Tuning a nanobody against a bacterial DUF1893 protein

The target was a DUF1893 domain-containing protein from an unclassified bacterium, possibly just one domain of it: MKEWQEKIDDLQQAGLTLQVEKAGRVIFASAEPMLKPLLLCLQRRRSDMAGATVIDKIVGRAAAYLCVEGKVAEVITPLASHGAQEVLQQAGIPLQAQRVVAQIMNRDNTGPCPMEQLAGQARSAEEFYQALSARIAVKQAQE

The starting nanobody, numbered sequentially rather than by an antibody scheme, was: DVQLQASGGGSVQAGGSLRLSCVASQNIFSDGLMGWYRQVPGSQRERVALILEDTLIYAGSVEGRFTISRDNAKNSIYLQMNNLKPEDSAVYYCRAKYNRSYWGQGTQVTVSS

Here is the predicted structure of the unmutated complex.
């Protein structure tokens, strides 16, 4: 079994959605769904995230943009989208994926998930990160 | 090479408590992702509890009943298991993960109704 496939198996066995590794150490881990783990890692562990390996359960365009913003060294996932491939290839970040699909769908399977729609409108990782951060700031102000 | 030794399993009636211990042959628990998994015959190992620095992650079925802790001075992690149920019966394994995984041999926990 290839080394990157073993990392996917480890993620699944641990029941995690995200594990971030750097210099042979796990620096971040989460079982929370969606983009929250990557965003938290970027917000709390940005300097450690640079040059790290990201193992993530699902990598669409949105997750790929956050990885680019974090300047990660590689991305490993059981499931990636075509948009993730495009974003990571343009940034020069290696992607290892077991499966690649056209796009990440919403819960009703009627269209792209909301974060993929937002990511599709962005022209860069920085633009996406700023748009996502603004969206979260509005939500937190309403609490 | 790192060796992990799990202990503290046994038989207990439902509602009882057990405390599992896992000691490492080297000082590795200060770094990386550590935790406890369990396995019943015919199933894959499942995550019970993980600790990474101050982050604690529990399986929903054990949250509120089990507590993971770490003692870096003793190269040990622990699992305090309270209010045990028959469905908690399994072989419990400790794991240390950073660049690679190290697994203990496991300790049997049997909970009778």
């Amino acid at each position: 079994m290839k080394e990157w496939q073993e990392k996917i198996d480890d993620l699944q066995q641990a029941g995690l959605t995200l594990q971030v590794e750097k210099a042979g150490r796990v620096i971040f881990a989460s079982a929370e769904p969606m983009l929250k783990p990557l965003l938290l890692c970027l917000q709390r562990r940005r300097s450690d995230m640079a040059g790290a390996t990201v193992i993530d359960k699902i990598v669409g365009r949105a997750a790929a943009y956050l990885c680019v913003e974090g300047k990660v060294a590689e991305v490993i996932t059981p499931l990636a989208s075509h948009g993730a491939q495009e974003v990571l290839q343009q940034a020069g970040i290696p992607l290892q994926a077991q499966r690649v699909v056209a796009q990440i769908m919403n819960r009703d399977n009627t269209g792209p998930c909301p974060m993929e729609q937002l990511a599709g409108q962005a022209r860069s990782a920085e633009e996406f990160y700023q748009a996502l951060s603004a969206r979260i700031a509005v939500k937190q102000a309403q609490e | 090479d790192v060796q992990l030794q799990a202990s503290g399993g046994g038989s207990v009636q439902a509602g009882g408590s057990l405390r599992l211990s896992c000691v490492a042959s080297q000082n590795i628990f200060s770094d990386g992702l550590m935790g406890w998994y369990r396995q019943v015959p015919g199933s894959q190992r499942e995550r019970v509890a993980l600790i990474l620095e101050d982050t604690l992650i529990y399986a929903g079925s054990v949250e509120g009943r089990f507590t993971i802790s770490r003692d870096n001075a003793k190269n040990s992690i622990y699992l305090q298991m309270n209010n045990l149920k028959p469905e908690d019966s399994a072989v419990y394994y400790c794991r240390a993960k950073y660049n690679r995984s190290y697994w203990g041999q496991g300790t049997q926990v049997t909970v009778s109704s």

Every structure and outcome here reflects a prediction model's view of the interface, and none was measured in a lab.

The first candidate changed serine 101 to phenylalanine in the nanobody's CDR3 loop, where the serine only grazed the target's Asp10. It scored about level with the starting design. The phenylalanine also just brushed Asp10, so the large ring apparently found no surface to settle against. The starting sequence remained the working design.

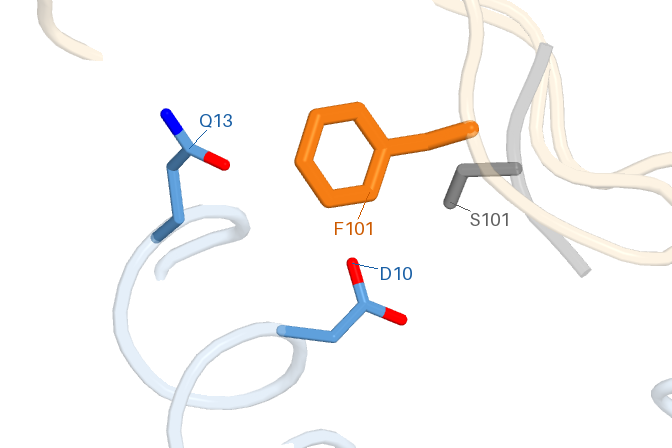
Serine 101 to phenylalanine near the target's Asp10 and Gln13, with the old side chain in gray, the new one in orange and target residues in blue. Only one of the repeated predictions is pictured each time, with dashes for its possible hydrogen bonds; the text counts only contacts that most of the models share.

Next came aspartate 31 to lysine, in CDR1. The aspartate lay against the target's Arg25 and formed a salt bridge with it. The change was predicted to improve binding, and Lys31 entered the working design. The contacts did not explain this, since an attractive pair had given way to two positive charges close together. At most, one can infer that the original salt bridge was dispensable.

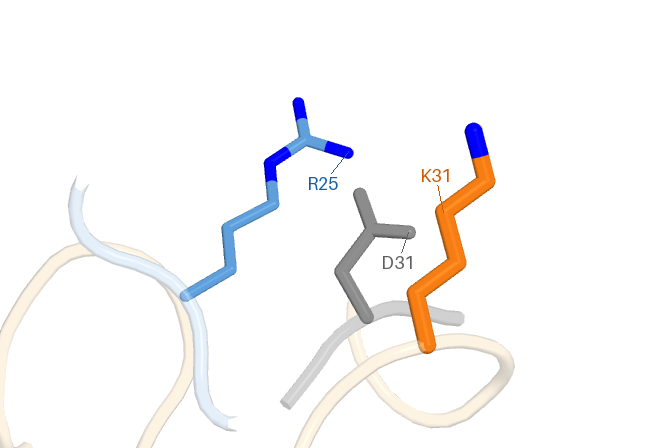
Aspartate 31 to lysine, shown with the target's Arg25.

In CDR2, leucine 52 to isoleucine altered a residue that rested on Val26, Phe28 and Ala29, along a strand of the target. This candidate was expected to be a much weaker binder, and it could not be placed on the target with confidence. Isoleucine is as large and as hydrophobic as leucine but branches closer to the backbone, which suggests that the site was sensitive to shape.

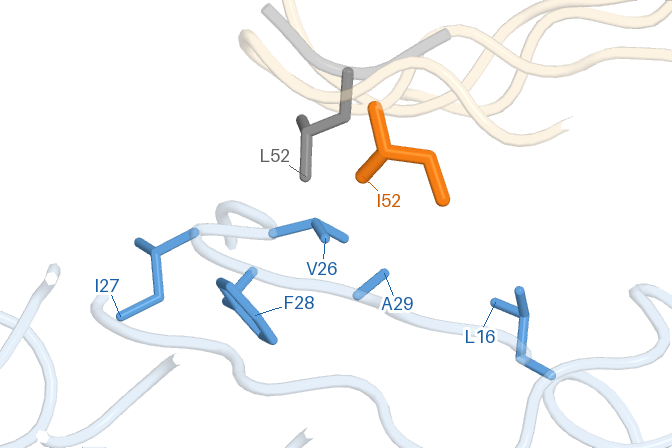
Leucine 52 to isoleucine, with the target's Leu16, Val26, Ile27, Phe28 and Ala29.

Another candidate changed leucine 52 to tryptophan, putting a double ring where the leucine met those same three residues. It scored far below the working design, again without a reliable binding arrangement. Tryptophan offers plenty of hydrophobic surface, but its broad, rigid ring probably could not fit where leucine had.

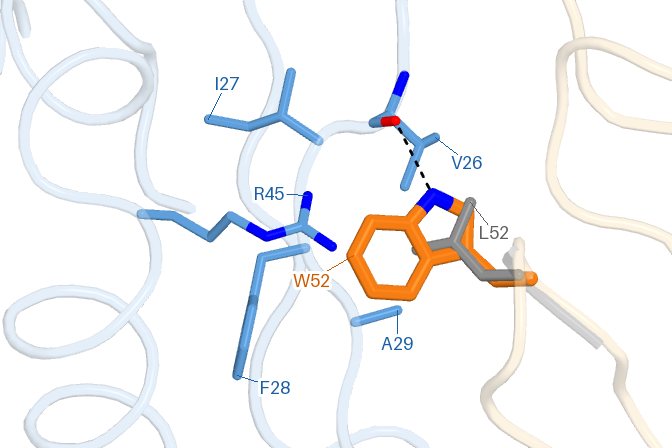
Leucine 52 to tryptophan, with the target's Val26, Ile27, Phe28, Ala29 and Arg45.

Back in CDR3, arginine 95 to tyrosine replaced a side chain that formed a salt bridge with Asp10, on a helix of the target. The change was predicted to impair binding severely. Tyr95 made no lasting contact with the target, and although the nanobody's Lys31 now leaned on Arg25, its Trp103 lost touch with Gln13. A neutral ring cannot supply arginine's charge, and losing that tie may have loosened the nanobody's hold on the helix.

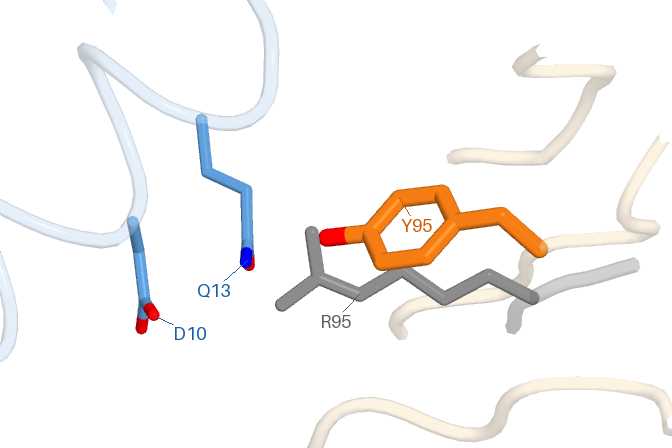
Arginine 95 to tyrosine, with the target's Asp10 and Gln13.

Further along that loop, asparagine 99 to arginine changed a residue in only glancing contact with the target's Gly24. This was expected to enhance affinity, and Arg99 joined Lys31 in the working design. The new residue formed a backbone-to-backbone hydrogen bond with Gly24, in a target loop. Because that bond used no side-chain atoms, arginine may have helped indirectly, by shifting how CDR3 lay.

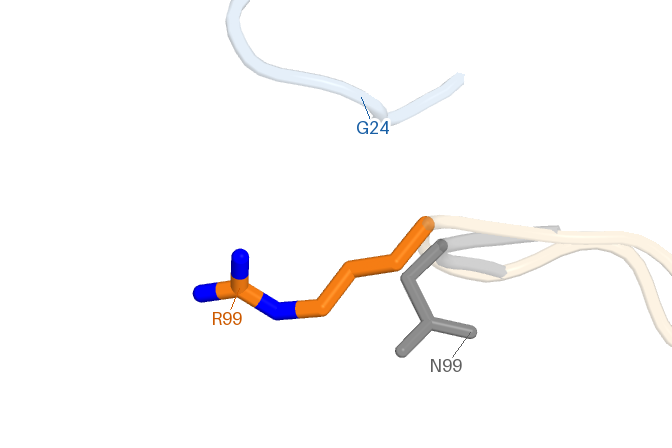
Asparagine 99 to arginine, with the target's Gly24.

Threonine 55 to aspartate introduced a negative charge in CDR2, where the threonine just reached the target's Ala29. The candidate scored below the working design. Asp55 gained a salt bridge with the target's Arg44, but the nanobody's Tyr37 came away from Gln13 and its Ile57 from Ser30. A new pairing at the edge seems to have cost more in fit elsewhere than it returned.

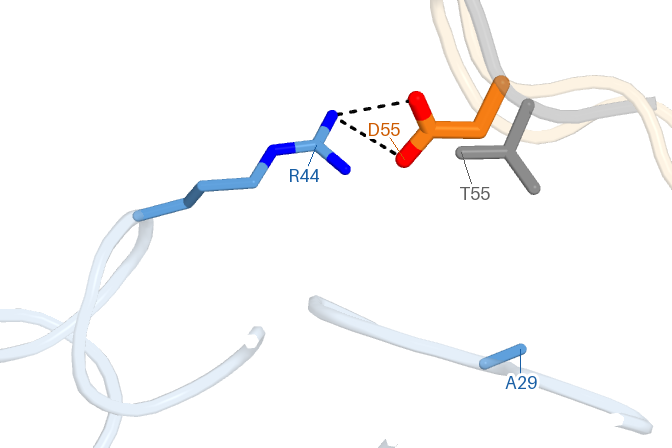
Threonine 55 to aspartate, with the target's Ala29 and Arg44.

The next change was leucine 33 to isoleucine, at a CDR1 position nestled against the target's Val26. It was expected to reduce affinity sharply, and no dependable model of the complex emerged. As at position 52, moving a branch toward the backbone may have spoiled a close hydrophobic fit or disturbed the loop that presented it.

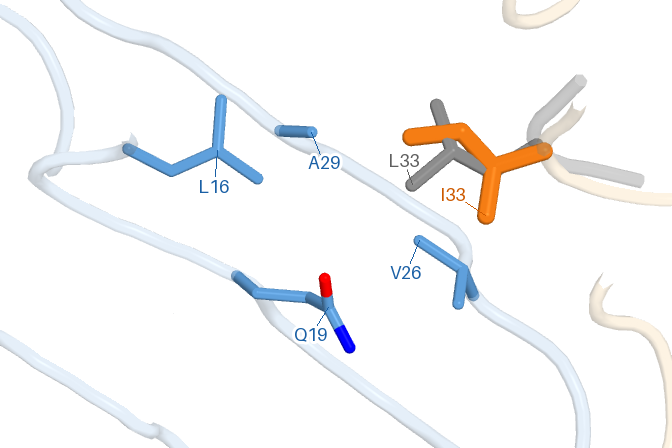
Leucine 33 to isoleucine, with the target's Leu16, Gln19, Val26 and Ala29.

Glutamate 53 to arginine reversed the charge of a CDR2 residue that lightly touched the target's Arg45. The result was expected to be a weaker binder. Arg53 sat close to both Arg25 and Arg45 of the target, so repulsion was the likely cause. Lys31 had been accepted near Arg25, a reminder that the cost of a like charge depends on exactly where it sits.

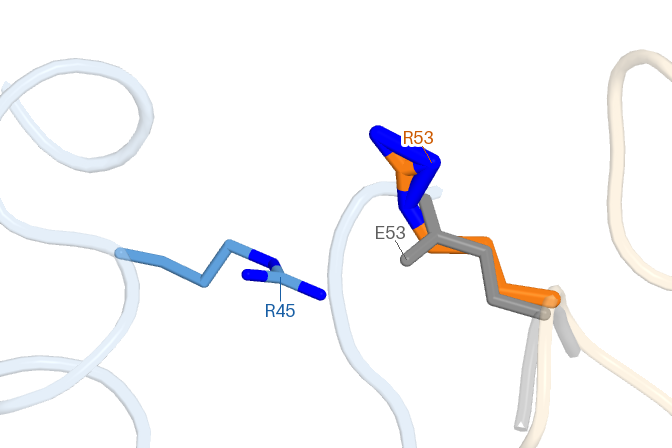
Glutamate 53 to arginine, with the target's Arg45.

Also in CDR2, isoleucine 57 to threonine changed a side chain lying across the target's Ala29 and Ser30. This candidate scored far below the working design, and its position on the target became uncertain. Threonine keeps isoleucine's early branch but is shorter and carries a hydroxyl, so it probably offered too little nonpolar surface to cover this part of the strand.

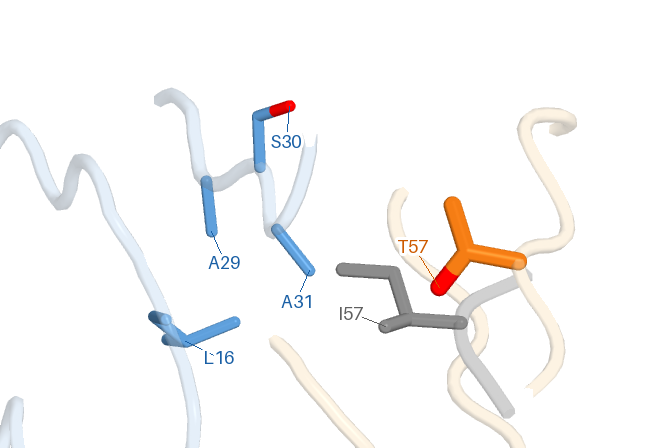
Isoleucine 57 to threonine, with the target's Leu16, Ala29, Ser30 and Ala31.

Leucine 50 to aspartate affected the start of CDR2, where the leucine pressed against the target's Leu16. It was predicted to impair binding heavily and left no convincing docked structure. The change presumably removed a hydrophobic contact while asking a charged group to give up its water beside a nonpolar partner.

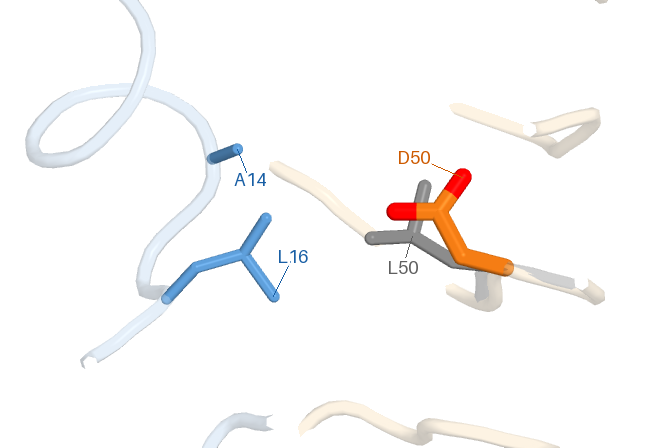
Leucine 50 to aspartate, with the target's Ala14 and Leu16.

With threonine 55 to leucine, a larger nonpolar residue took the place of the threonine that skimmed the target's Ala29. The change was expected to reduce affinity. Leu55 did make contact with the target's Phe28, so the contacts alone did not account for the decline. Since aspartate had also added a contact and lost ground, threonine may simply have suited the shape of this loop better.

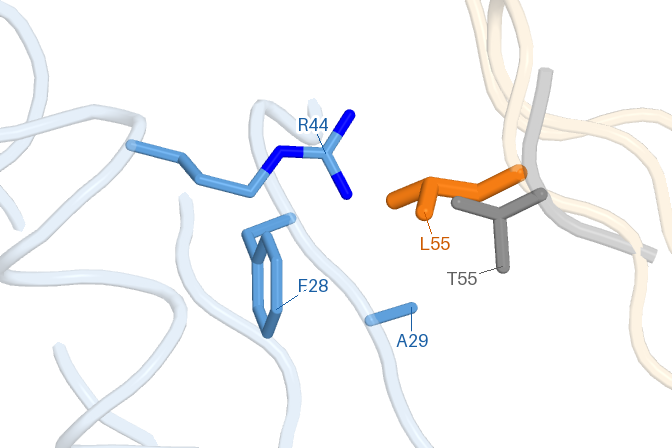
Threonine 55 to leucine, with the target's Phe28, Ala29 and Arg44.

Leucine 52 to phenylalanine returned to a residue that, in the current working design, sat on the target's Val26 and Phe28. The candidate was expected to be a far weaker binder. Phe52 kept both contacts and reached Ile27 as well, yet touching more of the target did not help. The flat ring may have fitted the strand less comfortably, in keeping with the shape sensitivity suggested by isoleucine and tryptophan.

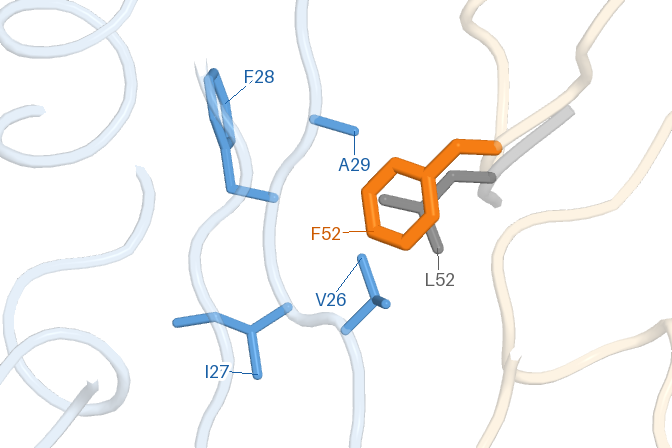
Leucine 52 to phenylalanine, with the target's Val26, Ile27, Phe28 and Ala29.

Arginine 95 to tryptophan put another aromatic residue in place of the salt bridge to the target's Asp10. It scored well below the working design, a large drop. Like tyrosine, tryptophan found no consistent contact with the target, supporting the inference that this position needed a long, positively charged side chain.

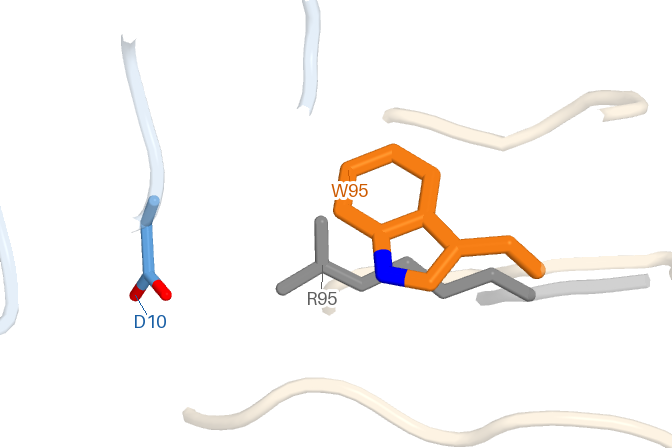
Arginine 95 to tryptophan, with the target's Asp10.

Leucine 52 to lysine placed a flexible, charged residue where leucine contacted the target's Val26 and Phe28. Predicted affinity fell steeply, and the nanobody had no trustworthy placement. Lysine lacks leucine's branched tip and would bring a charge to a nonpolar patch. Taken together, the replacements here suggested a need for both leucine's shape and its hydrophobicity.

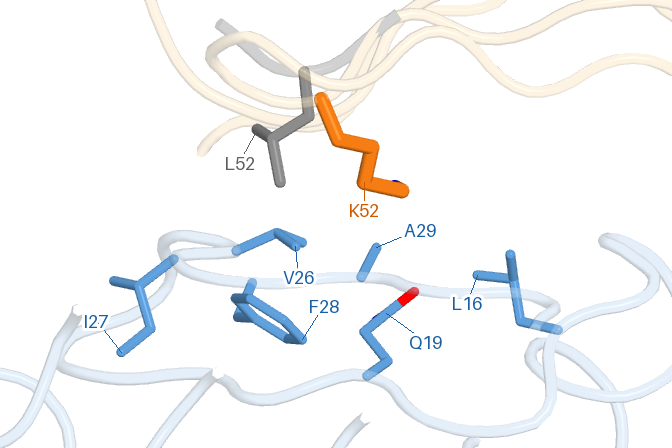
Leucine 52 to lysine, with the variant laid onto the earlier design's pose beside the target's Leu16, Gln19, Val26, Ile27, Phe28 and Ala29.

Methionine 34 to alanine shortened a CDR1 residue that had no regular contact with the target. The change was predicted to improve binding and was kept. Ala34 did not engage the target either, so no direct contact explained the gain. This position usually points into a nanobody's core, and a smaller side chain may have subtly repositioned neighbors such as Leu33.

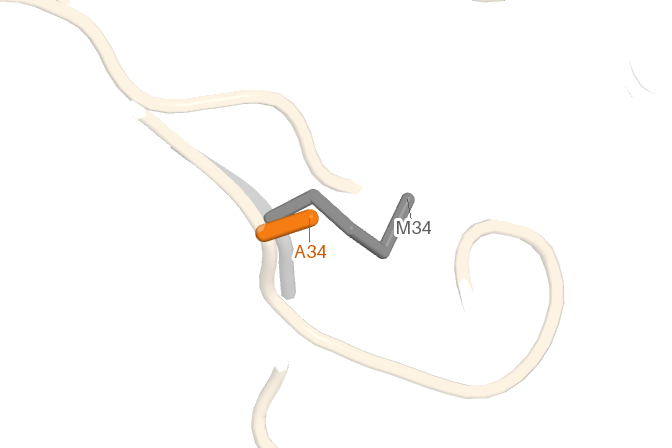
Methionine 34 to alanine, with no target residue close enough to be drawn.

The best design overall combined aspartate 31 to lysine, asparagine 99 to arginine and methionine 34 to alanine. It was expected to be a much stronger binder than the starting nanobody, and its interface was predicted with confidence.

Its sequence was: DVQLQASGGGSVQAGGSLRLSCVASQNIFSKGLAGWYRQVPGSQRERVALILEDTLIYAGSVEGRFTISRDNAKNSIYLQMNNLKPEDSAVYYCRAKYRRSYWGQGTQVTVSS

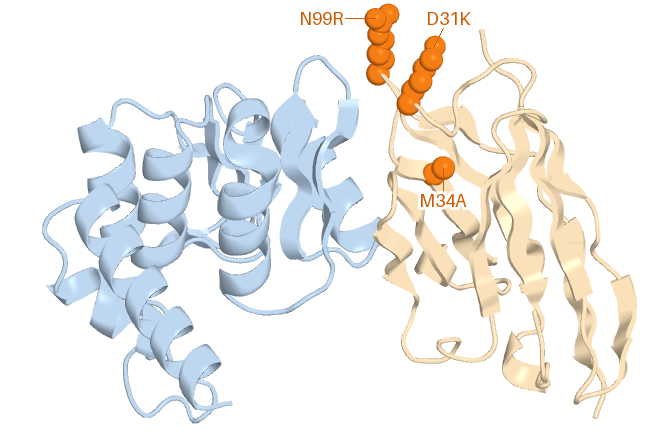
The final complex, with the target in pale blue, the nanobody in pale orange and the side chains that differ from the start as orange spheres.

For this target, the predictions favored a closely fitted hydrophobic center on the binder: Leu33 on the target's Val26, Leu50 on Leu16, Leu52 on Val26, Phe28 and Ala29, and Ile57 on Ala29 and Ser30. Every replacement tried at these positions fared much worse, even isoleucine for leucine.

Around that center, they favored matched charges. The binder's Arg95 and Lys97 paired with the target's Asp10, Lys97 also reached Glu21, and Glu53 ended up bridging Arg25 and Arg45. The binder's Arg99 added a backbone hydrogen bond to Gly24. Its Tyr98 lay against Arg25, Tyr37 against Gln13 and Ala14, and Arg47 bonded to the backbone of Ala14 and Gly15, although these three and Lys97 were never varied.

The predictions argued against reshaping or adding polarity to the hydrophobic center, putting aromatic rings at position 95 or arginine at 53, and trading Thr55 for an extra contact. They favored leaving the main contacts intact and making changes beside them, as with Lys31, Ala34 and Arg99.